# Fitting a helical minibinder to a Microcoleus aspartyl protease

This site on an aspartyl protease from an unclassified Microcoleus poses a mixed chemical problem. A loop presents acidic side chains and backbone groups that need polar partners, while nearby strands offer nonpolar surface to bury. A 69-residue minibinder has to meet both with its third and fourth helices.

Target sequence: MIQGRFDEERNQVFFEISLVANDGELIFVDALLDTGFTGWLAMNSQDLDFNWPLVDDQYPMNTARGEGDFSIYIGTVQIDGQEFNVPVVVGDEIPEIIIGMEWLKTKRLVVDLVAGILSLG

Starting binder: QLEDFLSLLSEGELEALEKVEESFKDGDLTMDQRRALASLFNKAKKAGRISSEEAIELFIYVVDYLENQ

Here is the predicted structure of the unmutated complex.
């Protein structure tokens, strides 16, 4: 179980995760928890500086800003000391590192801003 | 299962898969082997023979199959 952070300026919830980069190096990042994203992990192309396997380089998606082309990689992440290989949506229109609904199929999310409880686990 | 997905691959893609399988001995696949697998599934997806979801499922399934033999 990991503890989240509420960003008051953005009115958003973040969880720290690790990206497993080249040579097994762990890159610690704050990921936006977004229940409107139906996948596992999404990130901007500028954030991907790793040699993760590319399984789809022409994944079409319609966004609020128009139609965009995205790529799907299989990335390796660590959450709470556990390693996961998950599909990653990568594109220039993704504003930050985002974790989505797929994580919630096996992990309990608690977001209670009244009590100050933010956990994923 | 795996045989159902293999029927969707071209001869060249099946040969590439066989080469990865032949080069793998035990333990975890290398990043180069993982990228080679991903490339063949991406090629099948671009040809319209499999969907993006199928390419993802095939990659995960084949990696697990090889590493747990």
């Amino acid at each position: 179980m990991i503890q989240g952070r509420f960003d008051e300026e953005r009115n958003q919830v973040f969880f720290e995760i690790s990206l497993v980069a080249n040579d097994g190096e762990l890159i610690f990042v704050d990921a936006l928890l977004d229940t409107g994203f139906t996948g596992w992990l999404a990130m901007n192309s500028q954030d991907l500086d790793f040699n993760w396997p590319l399984v789809d380089d022409q994944y079409p998606m319609n966004t609020a800003r128009g139609e965009g082309d995205f790529s799907i990689y299989i990335g390796t992440v660590q959450i709470d000391g556990q390693e996961f290989n998950v599909p990653v949506v990568v594109g220039d229109e993704i504003p930050e590192i985002i974790i989505g609904m797929e994580w919630l199929k096996t992990k309990r999310l608690v977001v209670d801003l009244v009590a100050g409880i933010l956990s994923l686990g | 299962q795996l045989e159902d997905f293999l029927s969707l691959l071209s001869e060249g893609e099946l040969e590439a898969l066989e080469k990865v399988e032949e080069s793998f001995k035990d333990g975890d696949l290398t990043m180069d082997q993982r990228r080679a697998l991903a490339s063949l599934f991406n090629k099948a997806k671009k040809a319209g023979r499999i969907s993006s979801e199928e390419a993802i499922e095939l990659f995960i399934y084949v990696v697990d199959y090889l590493e747990n033999q």

All structures and binding effects described here are computed, and none is measured.

At the start, binder helix 3 follows the loop, with Ala38 against target Pro53 and Val55, and binder Lys45 and Lys46 pairing with target Asp56 and Asp57. On helix 4, Ser52 hydrogen-bonds to target Asp56, while binder Ile56 and Phe59 reach the strands.

Each step modifies the current lead, the best design so far. Residues belong to the binder unless marked as the target's.

## Step 1: Arg34→Pro, Asn42→Arg, Phe59→Tyr

Arg34→Pro, Asn42→Arg and Phe59→Tyr together give a predicted loss. Arg42 adds a hydrogen bond to the backbone of target Leu54 and Tyr59 keeps its predecessor's contacts, but Met31 and Arg35 both leave target Pro53. Proline lacks the amide hydrogen a helix needs, so it may distort helix 3. The starting design stays.

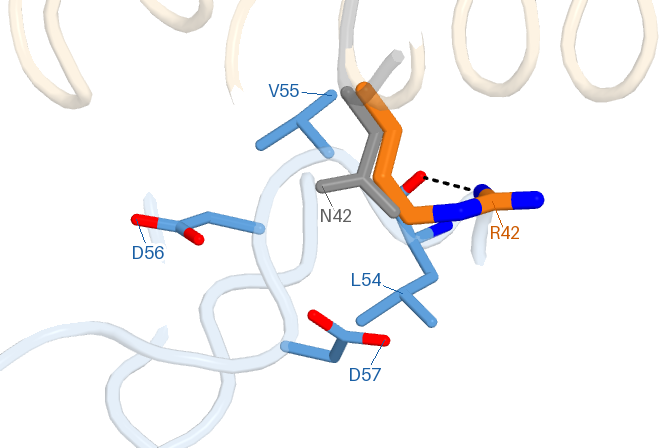
Asn42→Arg beside target Leu54 to Asp57, with the old side chain gray, the new one orange and target residues blue. Here and below, any dashes link polar atoms that lie close in one sampled model; the text goes by what most predictions agree on, which may be fewer bonds.

## Step 2: Arg35→Lys, Phe41→Tyr

With Arg35→Lys and Phe41→Tyr, the modelled interface deteriorates sharply. Lys35 bonds to the side chain of target Asn51 instead of its backbone, and Ala38 loses target Leu54. Either ring at position 41 only grazes target Val55. The lost backbone bond may matter, though neither substitution is tested alone, and both are dropped.

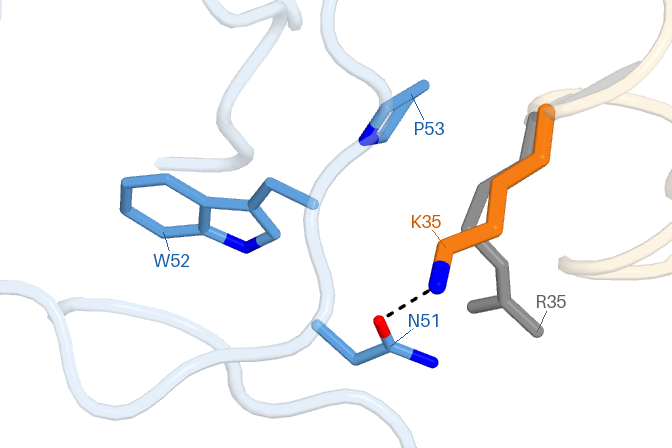
Arg35→Lys beside target Asn51, Trp52 and Pro53.

## Step 3: Ser52→Pro

Ser52→Pro is expected to hurt badly and is discarded. Serine hydrogen-bonds to target Asp56 and rests against target Tyr59, whereas the proline variant cannot be placed reliably. Removing the hydroxyl and constraining the backbone are both plausible causes.

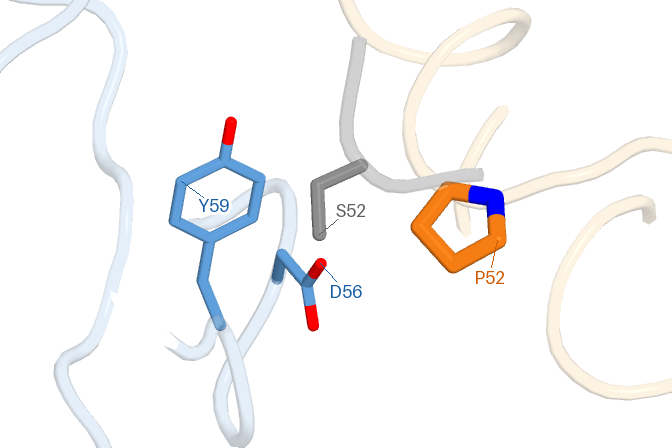
Ser52→Pro with target Asp56 and Tyr59.

## Step 4: Asn42→Arg, Lys45→Arg, Phe59→Tyr

Combining Asn42→Arg, Lys45→Arg and Phe59→Tyr yields a predicted gain, and this variant becomes the current lead. Where Asn42 meets only target Val55, the longer arginine also lies against target Leu54 and bonds to its backbone. Positions 45 and 59 keep their partners. The added reach is a likely contributor, and the contrast with step 1 casts suspicion on Pro34.

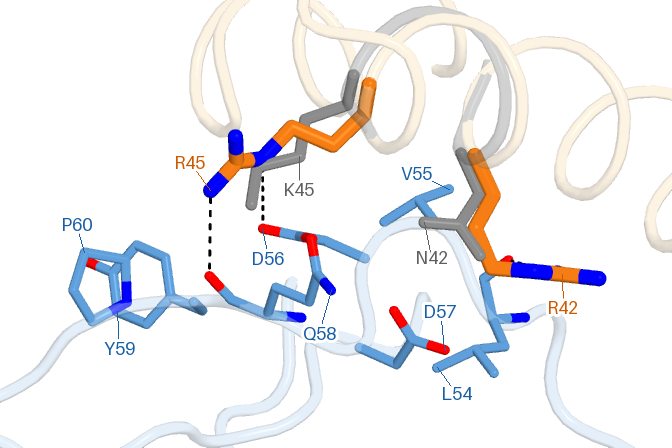
Asn42→Arg and Lys45→Arg along target Leu54 to Pro60.

## Step 5: Asp32→Glu, Arg45→Lys

Asp32→Glu with Arg45→Lys leaves predicted binding about level, so the current lead stands. Position 32 has no lasting target contact in either form. Lys45, like arginine, forms a salt bridge with target Asp56 and bonds to the backbone of target Gln58, suggesting that either cation serves.

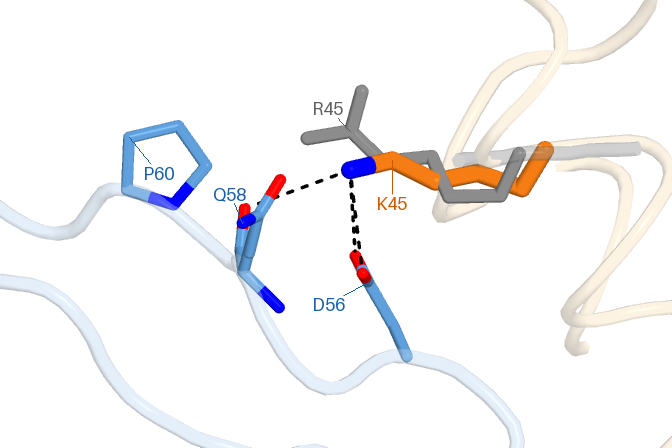
Arg45→Lys near target Asp56, Gln58 and Pro60.

## Step 6: Arg42→Lys, Lys46→Ala

Arg42→Lys and Lys46→Ala make little predicted difference and are not retained. Ala46 gives up the salt bridge to target Asp57, while Lys42 takes it over and loses the backbone bond to target Leu54. One cation apparently covers for another a helical turn away.

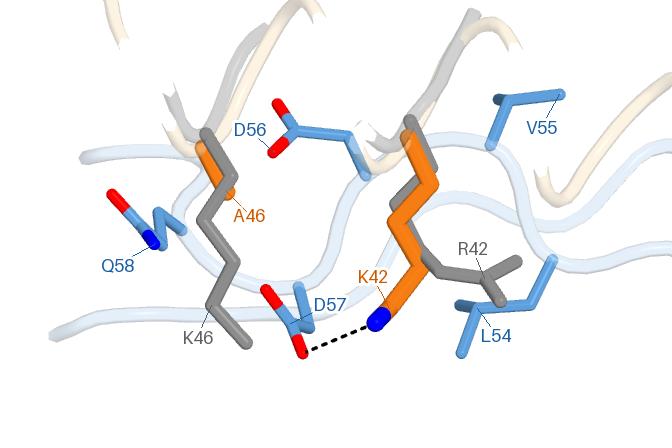
Arg42→Lys and Lys46→Ala along target Leu54 to Gln58.

## Step 7: Arg34→Tyr, Tyr59→Phe

Arg34→Tyr and Tyr59→Phe bring a large predicted loss and are set aside. No dependable bound arrangement emerges. Because the starting design accommodates Phe59, Tyr34 is the likelier cause, although the faint contacts of Arg34 with target Pro53 and Asn85 do not explain such sensitivity.

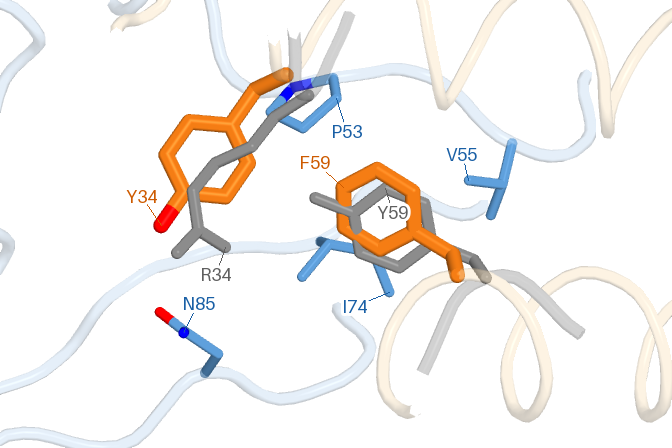
Arg34→Tyr and Tyr59→Phe with target Pro53, Val55, Ile74 and Asn85.

## Step 8: Ser39→Ala, Ser52→Asn, Glu53→Ser

After Ser39→Ala, Ser52→Asn and Glu53→Ser, the modelled interface deteriorates markedly, and none is kept. Positions 39 and 53 have only marginal contacts to lose. Asn52 still touches target Tyr59 but lacks the hydrogen bond to target Asp56. Read with step 3, this suggests that serine's short hydroxyl side chain is well placed for that carboxylate.

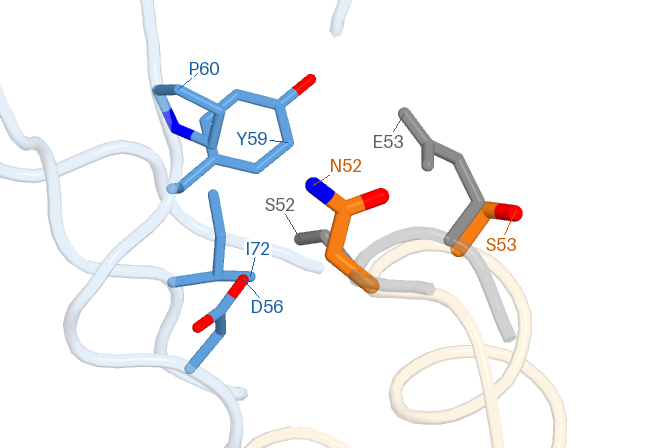
Ser52→Asn and Glu53→Ser near target Asp56, Tyr59, Pro60 and Ile72.

## Step 9: Lys46→Arg, Ile56→Gln

The pair Lys46→Arg and Ile56→Gln is expected to hurt severely and is rejected. Its placement on the target is uncertain. Arginine preserves the charge that faces target Asp57, so the more probable problem is a polar amide where Ile56 covers the nonpolar target Ile72 and Pro87.

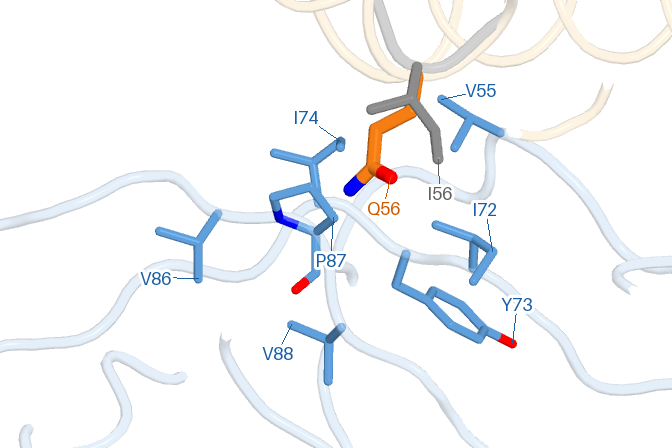
Ile56→Gln, overlaid on the earlier design's pose, near target Ile72, Ile74 and Pro87.

## Step 10: Arg35→His, Glu53→Asp

With Arg35→His and Glu53→Asp, the modelled interface improves, and both join the current lead. His35 keeps the backbone hydrogen bond to target Asn51 and adds one to its side chain, whereas Lys35 in step 2 makes only the latter. This double engagement may explain the gain, since position 53 still just brushes target Tyr59. Ile60 also settles against target Pro87.

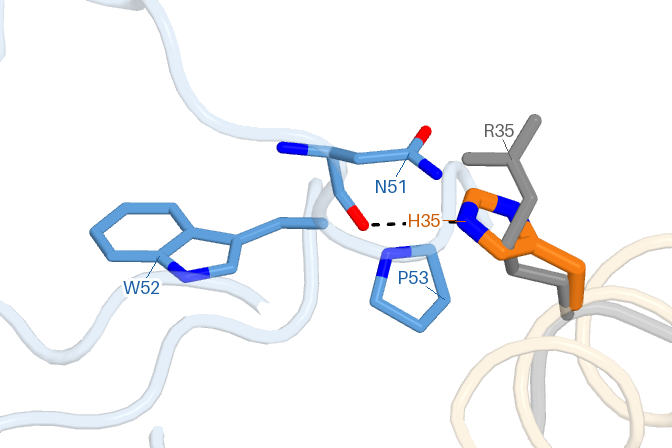
Arg35→His beside target Asn51, Trp52 and Pro53.

## Step 11: Arg42→Tyr, Ile56→Tyr

Arg42→Tyr and Ile56→Tyr produce a steep predicted loss, leaving the current lead in place. Tyr42 trades the backbone bond to target Leu54 for a hydrogen bond to target Asp57. Tyr56 loses target Ile72, and binder Met31 and Ile60 lose packing too, as though the bulky rings disturb the seating of both helices.

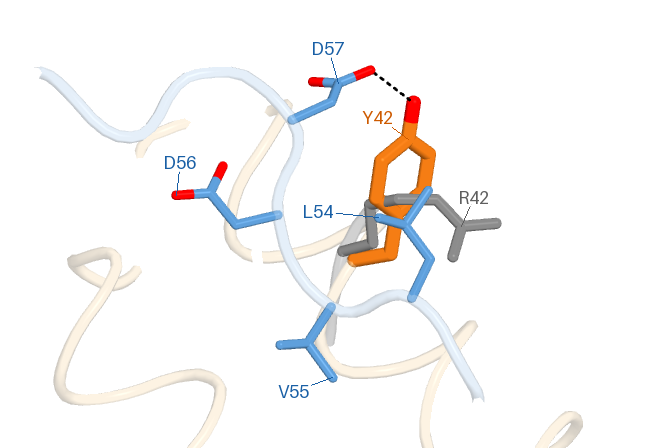
Arg42→Tyr beside target Leu54 to Asp57.

## Step 12: Ile60→Phe

Ile60→Phe is expected to help and is carried forward. Isoleucine reaches only target Pro87, while the phenyl ring spreads across target Ile74, Asn85, Val86 and Pro87. This substitution stands alone, so it earns the credit. Broader burial of the strands probably outweighs the contact that binder Tyr59 loses with target Pro53.

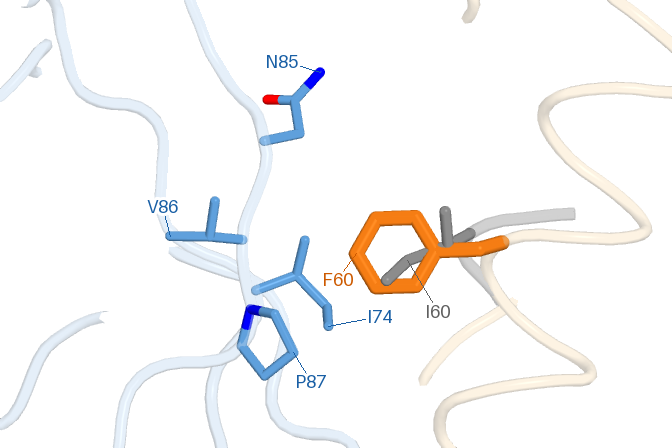
Ile60→Phe with target Ile74, Asn85, Val86 and Pro87.

## Step 13: Arg34→Pro, Arg45→Lys

Arg34→Pro plus Arg45→Lys causes a large predicted loss and is dropped. Lys45 preserves arginine's contacts and appears harmless in step 5. Met31 loses target Pro53, just as in step 1, strengthening the inference that proline deforms this part of helix 3.

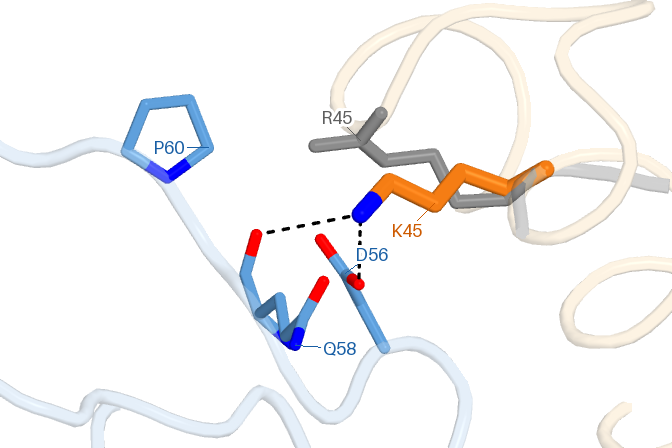
Arg45→Lys with target Asp56, Gln58 and Pro60.

## Step 14: Phe5→Val

Phe5→Val is predicted to be roughly neutral, and the current lead keeps phenylalanine. The position lies on helix 1, where neither side chain makes sustained contact with the target.

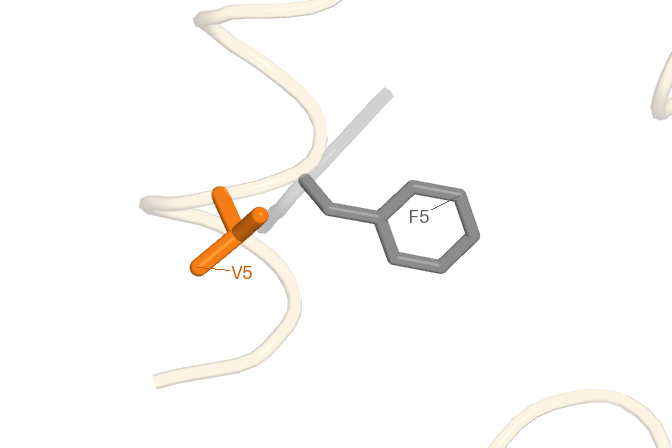
Phe5→Val, with no target residue near enough to draw.

## Step 15: Arg34→Val, Arg42→Glu, Ser52→Ala

Under Arg34→Val, Arg42→Glu and Ser52→Ala, the modelled interface deteriorates greatly, and all are discarded. There is no trustworthy pose to inspect, and each could contribute. Valine is a poor helix former, glutamate brings negative charge toward an acidic loop, and alanine has no hydroxyl for target Asp56.

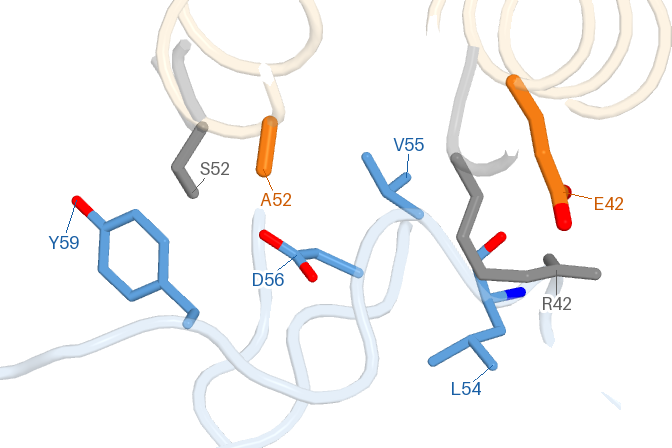
Arg42→Glu and Ser52→Ala with target Leu54, Val55, Asp56 and Tyr59.

## Step 16: Ile56→Phe, Tyr59→Lys

Ile56→Phe and Tyr59→Lys are expected to hurt substantially and are not adopted. The variant finds no convincing position on the target. Phenylalanine may fit poorly where isoleucine meets target Ile72 and Pro87, and lysine would put a charge where a ring covers target Ile74.

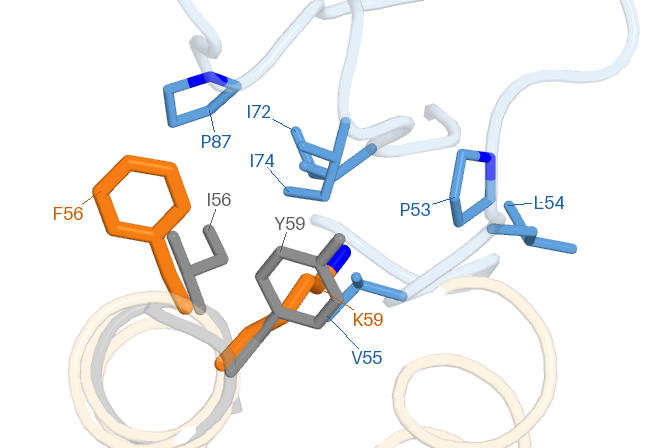
Ile56→Phe and Tyr59→Lys, overlaid on the earlier design's pose, near target Val55, Ile72, Ile74 and Pro87.

## Step 17: Ala38→Trp

Ala38→Trp gives a heavy predicted loss, so alanine stays. Its methyl group sits against target Pro53 and Val55, while the tryptophan variant has no reliable bound model. An indole probably cannot fit where the helix approaches the loop so closely.

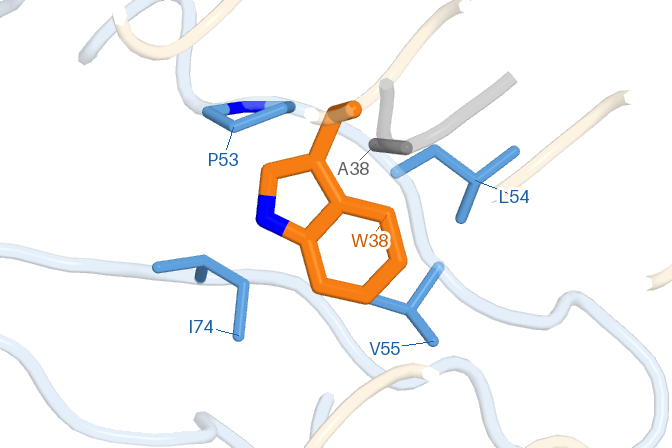
Ala38→Trp with target Pro53, Leu54, Val55 and Ile74.

## The resulting design

The best design overall comes from step 12 and shows a large predicted gain over the start, with a confidently modelled interface. It carries Arg35→His, Asn42→Arg, Lys45→Arg, Glu53→Asp, Phe59→Tyr and Ile60→Phe.

Final binder: QLEDFLSLLSEGELEALEKVEESFKDGDLTMDQRHALASLFRKARKAGRISSDEAIELYFYVVDYLENQ

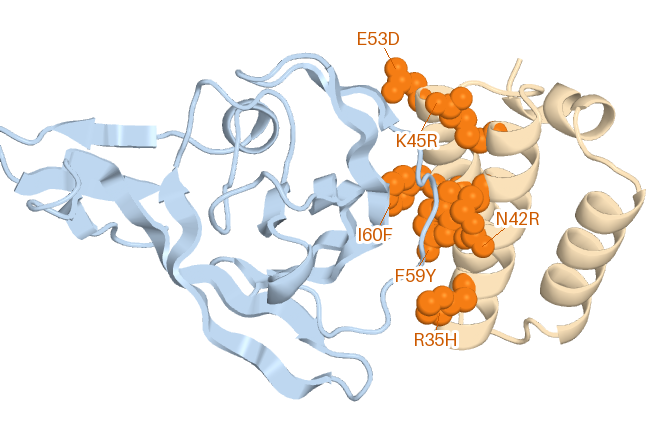
The final complex, with the target pale blue, the binder pale orange and side chains that differ from the start as orange spheres.

## What this target wants from a binder

Along the loop, the predictions favor hydrogen bonds and positive charge: His35 at target Asn51, Arg42 at the backbone of target Leu54, and Ser52 with arginine or lysine at position 45 for target Asp56. Target Asp57 appears to accept a lysine from either position 42 or 46.

For nonpolar contacts, they favor side chains sized to the space: small Ala38 against the loop, branched Ile56 on target Ile72 and Pro87, and aromatic rings at positions 59 and 60 over the strands. Phe60 is the only gain traced to a single substitution.

The predictions argue against bulk at position 38 and proline at 52. With less certainty, because these substitutions come in combinations, they also disfavor replacing Arg34 or Ser52 with the other residues tried, lysine at 35 or 59, an acid at 42, and polar or aromatic side chains at 56.